# Fitting a minibinder to the proline-rich loops of Rv2179c

The surface this binder covers on Rv2179c, a 3'-5' exoribonuclease from Mycobacterium tuberculosis, is a patchwork of loops and short helices. A proline-rich stretch and a tryptophan offer nonpolar contact, while acidic side chains and an arginine supply charge. The 71-residue minibinder meets them with two strands and several loops.

Target sequence: MRYFYDTEFIEDGHTIELISIGVVAEDGREYYAVSTEFDPERAGSWVRTHVLPKLPPPASQLWRSRQQIRLDLEEFLRIDGTDSIELWAWVGAYDHVALCQLWGPMTALPPTVPRFTRELRQLWEDRGCPRMPPRPRDVHDALVDARDQLRRFRLITSTDDAGRGAAR

Starting binder: QQFEAIRLANGSLLVYDANGEFVAAAFANGDDDDDDDDDDDDPNVEFPPDIPRPQRRAIIRWLRRTYGLRR

Backbone model:
Amino acid sequence: MRYFYDTEFIEDGHTIELISIGVVAEDGREYYAVSTEFDPERAGSWVRTHVLPKLPPPASQLWRSRQQIRLDLEEFLRIDGTDSIELWAWVGAYDHVALCQLWGPMTALPPTVPRFTRELRQLWEDRGCPRMPPRPRDVHDALVDARDQLRRFRLITSTDDAGRGAAR
Amino acid sequence: QQFEAIRLANGSLLVYDANGEFVAAAFANGDDDDDDDDDDDDPNVEFPPDIPRPQRRAIIRWLRRTYGLRR
């Protein structure tokens, strides 16, 4: 099963601290949560201006401990299932760190969880930079961005049909 | 006005209005060296720039009453 994810995080050149995660499966399942464990005072001006104001209100019940997010993701990714797991992200190096830290060190990842995230931008470049729809402006929502990544993956992987369309 | 907050693990608060709009952050790591008794100015509370002064005062009073924040 392919999973597309995005995160919002605090980054200071030393550490990466998860704010929120959105995950979308190719079968249409979706997951979104906001961590209760980040320190908002460590956020830079950009995160304070663009990320914190867009987080859901307390009544949404999307706010969870890192432990609960980890347990939710173990269920969502079906780590005990028979299907292989693929992780995908756009420019996902920091997102991969933020995700993996939910289990602690890399050696504590469940055996079925990949130790790397596949890079959607690399796939896009390898396919000749096909034209993509514009991203929504001023969107700093990890679930919205994860949905857009699945949409992009489908467009990128359908570009082999462009040669067939030209012959028609 | 009705406010809600989410308390983060370090004790910081993110404050939302009745419409679900973000209106303040109250930081847990604030210094007790606070010489300001003014309700409309708290160094441990940060507001988005568009929050009017009357609303800032209301939020600070609500935080002090509801969460026991000190000046």

Each design adds mutations to the best binder so far, the incumbent, and is compared with it. All structures and changes in binding come from computation, not experiment. Mutations always refer to the binder.

## The proline stretch and the acidic edge

How does Y16N+F22E alter recognition of the target? Binder Y16 lies against target P56, P57 and P58, and binder F22 against target P53. Predicted recognition worsens sharply, and no reliable bound arrangement emerges. Proline rings pair well with aromatic faces, which these polar replacements probably cannot imitate.

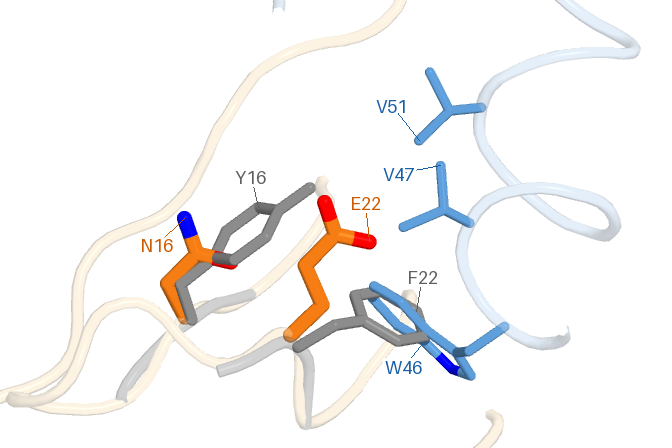
Y16N+F22E near target W46, V47 and V51, with the old binder overlaid on the new pose, old side chains in gray, new ones in orange and target residues in blue. The close-ups each come from a single predicted structure, whose polar contacts are dashed; a bond that most other predictions lack is treated as absent in the text.

Does A9S+N29D compromise binding? Binder A9 shares a backbone hydrogen bond with target T36 and touches E37, while binder N29 hydrogen-bonds to target E41. Yes, predicted binding is compromised. Serine preserves alanine's contacts, and binder Y16 even gains contact with target L55 and a hydrogen bond to the P56 backbone. But the aspartate puts a negative charge beside E41, making repulsion the likely cause.

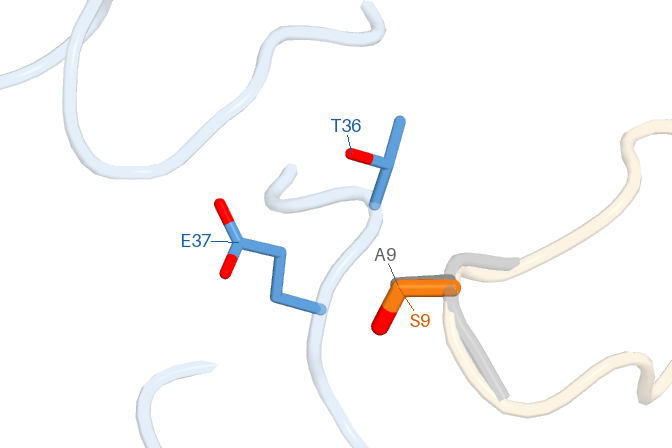
A9S beside target T36 and E37.

## From the periphery to the strands

What happens if we go with D50S+I60L, at loop and helix positions that make no lasting target contact? Predicted binding is roughly unchanged. Neither replacement engages the target either, and the starting binder remains the incumbent.

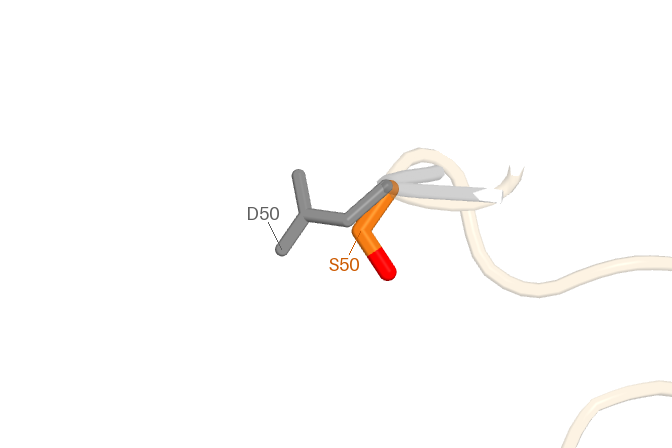
D50S, with no target residue near enough to draw.

Is I6L+Y16W better, worse or the same as the incumbent? Binder I6 rests on target P58 and W63, next to binder Y16 on the prolines. The prediction is better, and both mutations carry forward. Leucine keeps isoleucine's partners. Tryptophan still covers target P56 through P58, but also reaches W63 and hydrogen-bonds to the L55 backbone. Its larger ring plausibly joins these nonpolar surfaces into one patch, though this pairing cannot separate the mutations' effects.

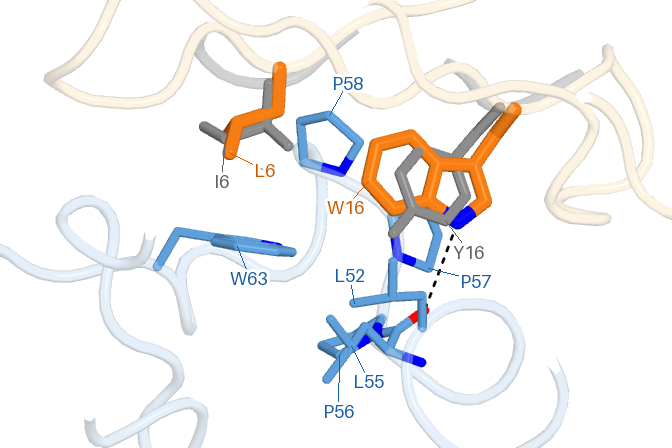
I6L+Y16W among target L52, L55, P56, P57, P58 and W63.

## The charged rim

Does N29H+E46D damage the interface? In this incumbent, binder N29 only grazes target D39 and E41, while binder E46 leans against target R48 and forms a salt bridge with it. No, it is predicted to benefit binding, and it becomes the incumbent. Histidine just brushes E41, and the shorter aspartate keeps the salt bridge. These contacts do not explain the gain.

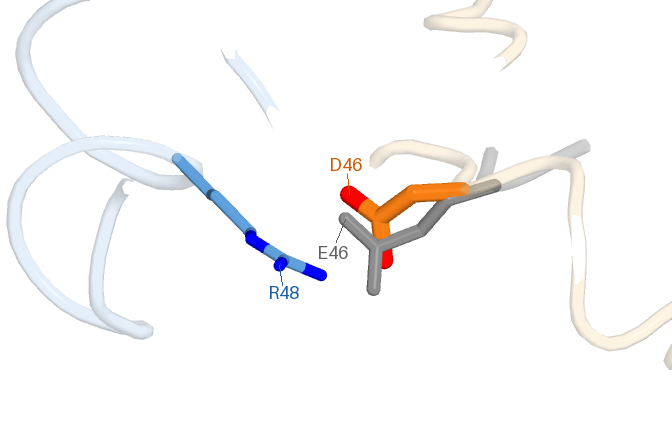
E46D beside target R48.

## Around the target's W63

How does L6M+W16Y alter recognition? Binder L6 and W16 both touch target P58 and W63, with W16 also covering P56 and P57. Modelled recognition worsens. Methionine retains leucine's partners, while tyrosine hydrogen-bonds to the P56 backbone but misses W63. Elsewhere, binder H29 gains a hydrogen bond to target E41, and binder D46 loses its salt bridge. The new hydrogen bonds may be poor compensation for the smaller ring.

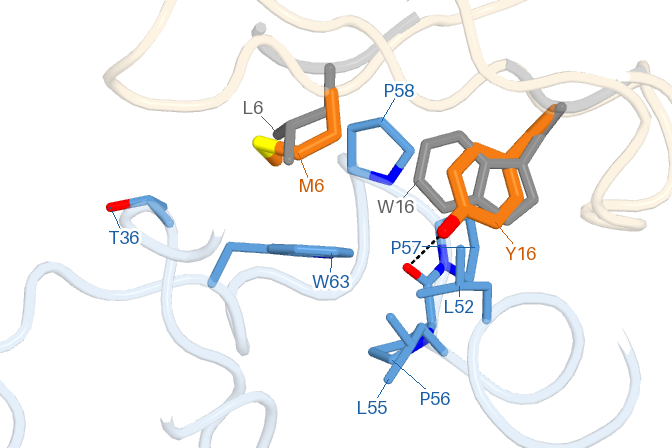
L6M+W16Y with target residues including P56, P57, P58 and W63.

Does L14Y+F22V compromise binding? Binder L14 sits against target P40 and W63, and binder F22 against target L52 and P53. Yes, the prediction is far worse, with no dependable placement of the binder. Tyrosine may crowd leucine's space, or valine may be too short to replace a ring.

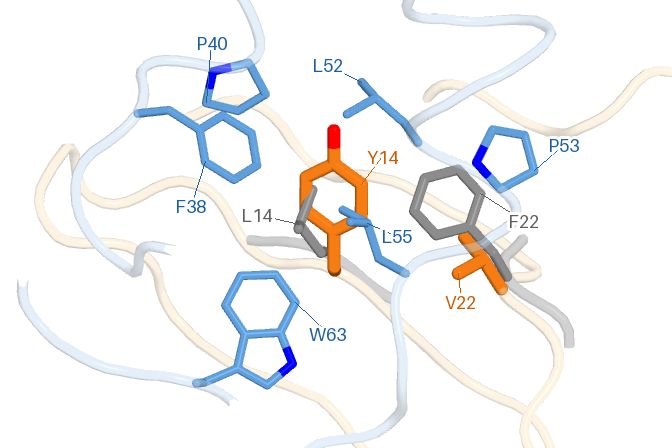
L14Y+F22V with target F38, P40, L52, P53, L55 and W63.

What happens with W16L+F22E, which replaces the binder aromatics covering the target's proline stretch, L52 and W63? Predicted binding gets much weaker, and the complex is too uncertain to assign contacts. As with Y16N+F22E, the likely trouble is losing both rings while bringing a charge to a nonpolar surface.

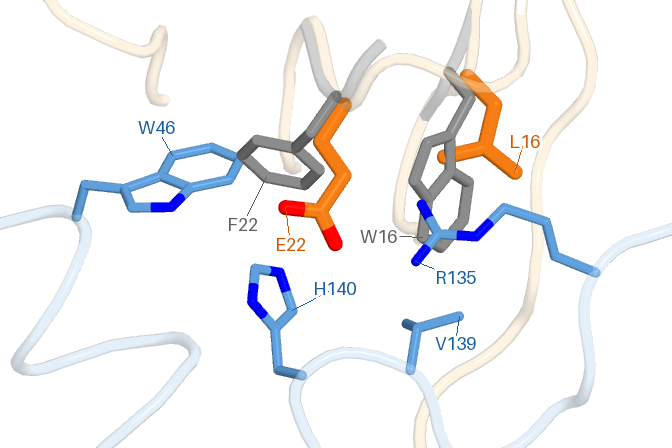
W16L+F22E near target W46, R135, V139 and H140, with the old binder overlaid on the new pose.

## Along the binder's first strand

Is E4I+L6V better, worse or the same? Binder E4 touches target P58, and binder L6 touches both P58 and W63. Computed binding is about the same, so the incumbent stays. Both replacements keep those partners, while binder W16 adds contact with target L55 and binder D46 loses its salt bridge. That bridge therefore looks dispensable, at least here.

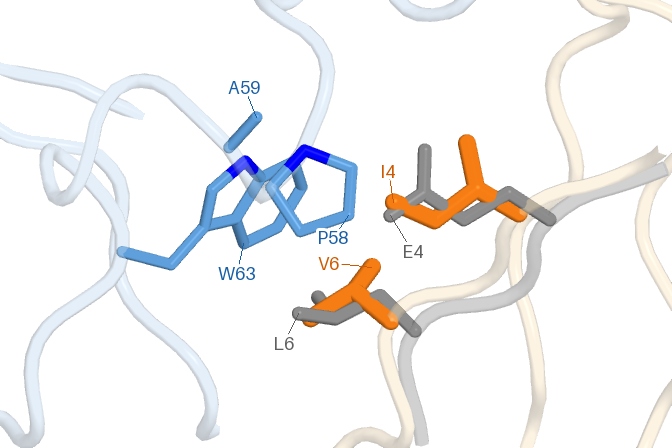
E4I+L6V beside target P58, A59 and W63.

Does E4A+L6I, at those same positions over target P58 and W63, damage the interface? No, binding is expected to hold about level, and the incumbent is kept. The contacts persist, and binder W16 again picks up target L55. Since restoring isoleucine here has little apparent cost, tryptophan seems the likelier source of the I6L+Y16W gain.

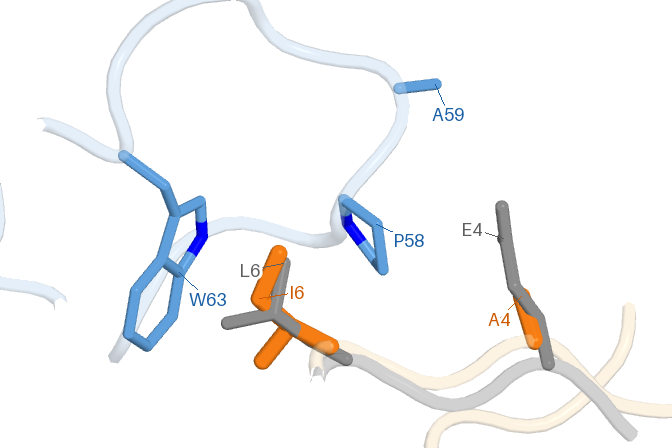
E4A+L6I beside target P58, A59 and W63.

How does L8V+A9Q+F22W alter recognition? Binder L8 nestles among target T36, F38, P40 and W63, binder A9 bonds to the T36 backbone, and binder F22 meets target L52 and P53. Predicted recognition worsens greatly, leaving no trustworthy pose. Shortening leucine could leave a gap, although either enlarged side chain might also disturb the fit.

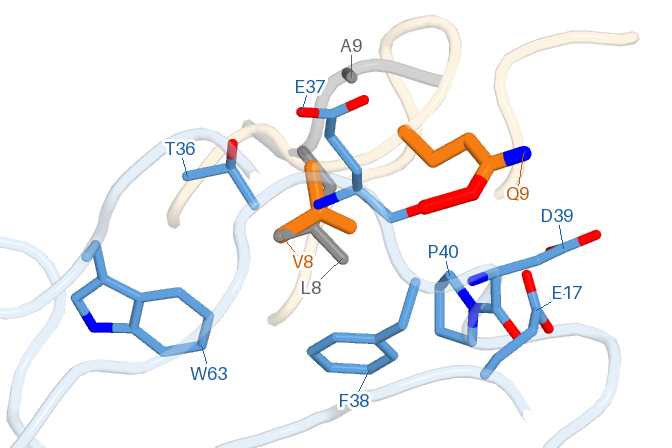
L8V+A9Q with target residues including T36, E37, F38, P40 and W63.

## The binder's second strand and loops

Does F22Y+H29N+D42H compromise binding? Binder F22 lies on target L52 and P53, binder H29 skims target E41, and binder D42 has no regular partner on the target. It doesn't: predicted binding strengthens slightly, and all three mutations carry forward. Tyrosine keeps the same neighbours, the restored asparagine grazes target D39 and E41, and the new histidine makes no lasting contact. Nothing here clearly accounts for the small gain.

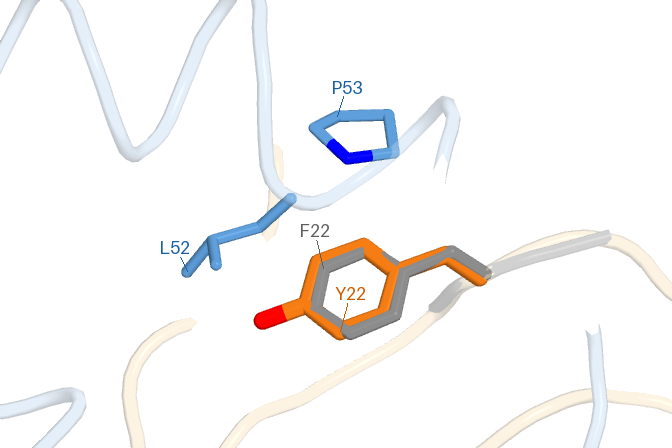
F22Y beside target L52 and P53.

What happens if we choose S12I+G30N? Binder S12 sits against target P40, while binder G30 lies in a loop without consistent target contact. Predicted binding gets far weaker, and the binder's position is uncertain. Branched isoleucine may not fit where serine does, or the loop may need glycine's flexibility.

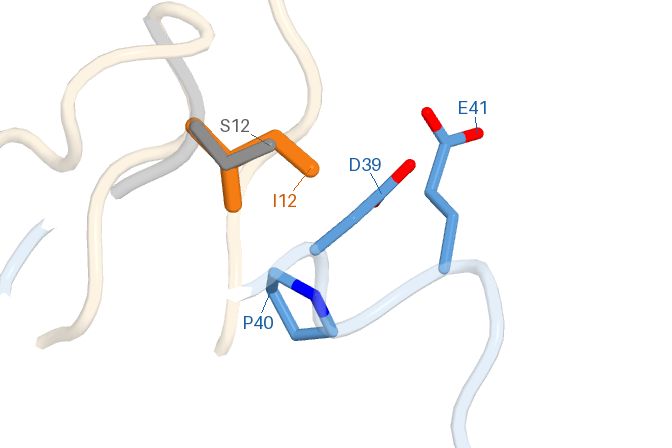
S12I beside target D39, P40 and E41.

Is W16Y+Y22F better, worse or the same? Binder W16 spans target P56 through P58 and W63, and binder Y22 covers target L52 and P53. The prediction is worse. Phenylalanine keeps the contacts at position 22. Tyrosine at 16 again bonds to the P56 backbone and misses W63, which binder L8 also stops touching. The repeated pattern suggests that tryptophan's reach matters, though both reversals may contribute.

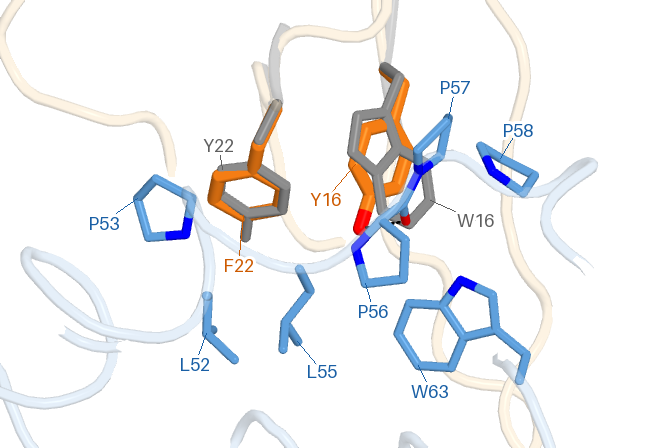
W16Y+Y22F with target L52, P53, L55, P56, P57, P58 and W63.

## Outlying positions and the aromatic pair

Does D34G+T66D+R70K damage the interface? None of these binder residues stays in touch with the target. No, modelled binding holds about steady, and the incumbent remains. The replacements also sit outside the interface. Binder N29 gains a hydrogen bond to target E41 and binder D46 settles against target R48, without evident benefit.

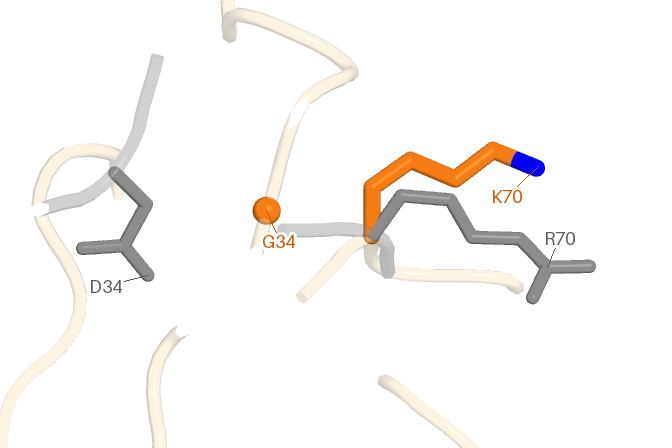
D34G+R70K, with the old binder overlaid on the new pose and no target residue near enough to draw.

How does W16M+Y22W+N29R alter recognition? Binder W16 and Y22 cover the target's proline stretch and its neighbours, while binder N29 lightly brushes target D39 and E41. Predicted recognition worsens sharply, and the binder shifts. Methionine reaches only target P57 and P58. The new tryptophan touches target W46, L52, L55, P58 and W63 and bonds to the L52 backbone, while arginine forms a salt bridge with E41. Other contacts appear at target W46 and V47, but binder L8 and L14 leave W63, and binder F27 leaves target R48. The additions apparently cannot repay the disrupted core.

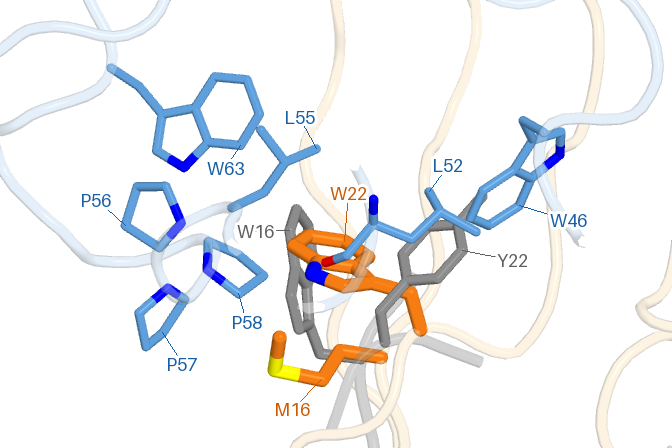
W16M+Y22W with target W46, L52, L55, P56, P57, P58 and W63.

## The whole interface

The best design carries I6L+Y16W+F22Y+D42H+E46D, with position 29 back at asparagine. It is predicted to bind far better than the start, with moderate confidence in the modelled interface.

Its sequence: QQFEALRLANGSLLVWDANGEYVAAAFANGDDDDDDDDDDDHPNVDFPPDIPRPQRRAIIRWLRRTYGLRR

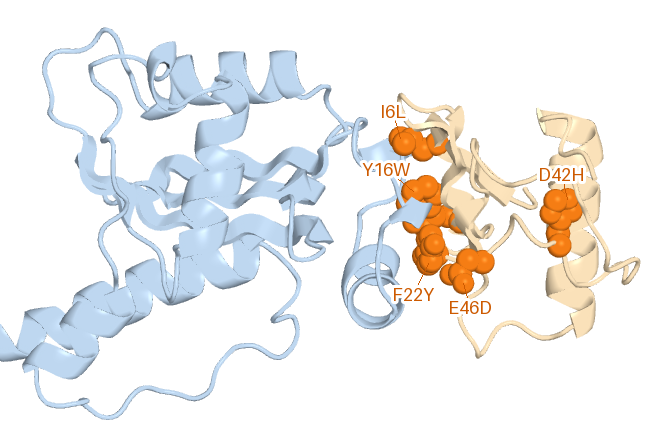
The final complex, with the target pale blue, the binder pale orange and side chains that differ from the start as orange spheres.

What does this target want? Because mutations came in groups, individual preferences are inferences. The predictions favor a nonpolar core around target P40 and W63, supplied by binder L8 and L14, with W16 linking W63 to the proline stretch. They favor tyrosine or phenylalanine at binder position 22, over target L52 and P53. Binder position 6 accepts leucine, isoleucine or valine, and position 4 is permissive.

At the edge, the favored binder keeps small A9 and S12, the A9 backbone bond to target T36, and a hydrogen bond from N10 to target D39. Binder F27 covers target P40, E41 and R48, and binder D46 pairs with that arginine.

The predictions argue against removing the rings at binder positions 16 and 22 or placing an acid beside target E41. They also urge caution about shrinking binder position 8, enlarging 12 or 14, or putting tryptophan at 22. Extra polar contacts appear to be no substitute for a well-fitted core.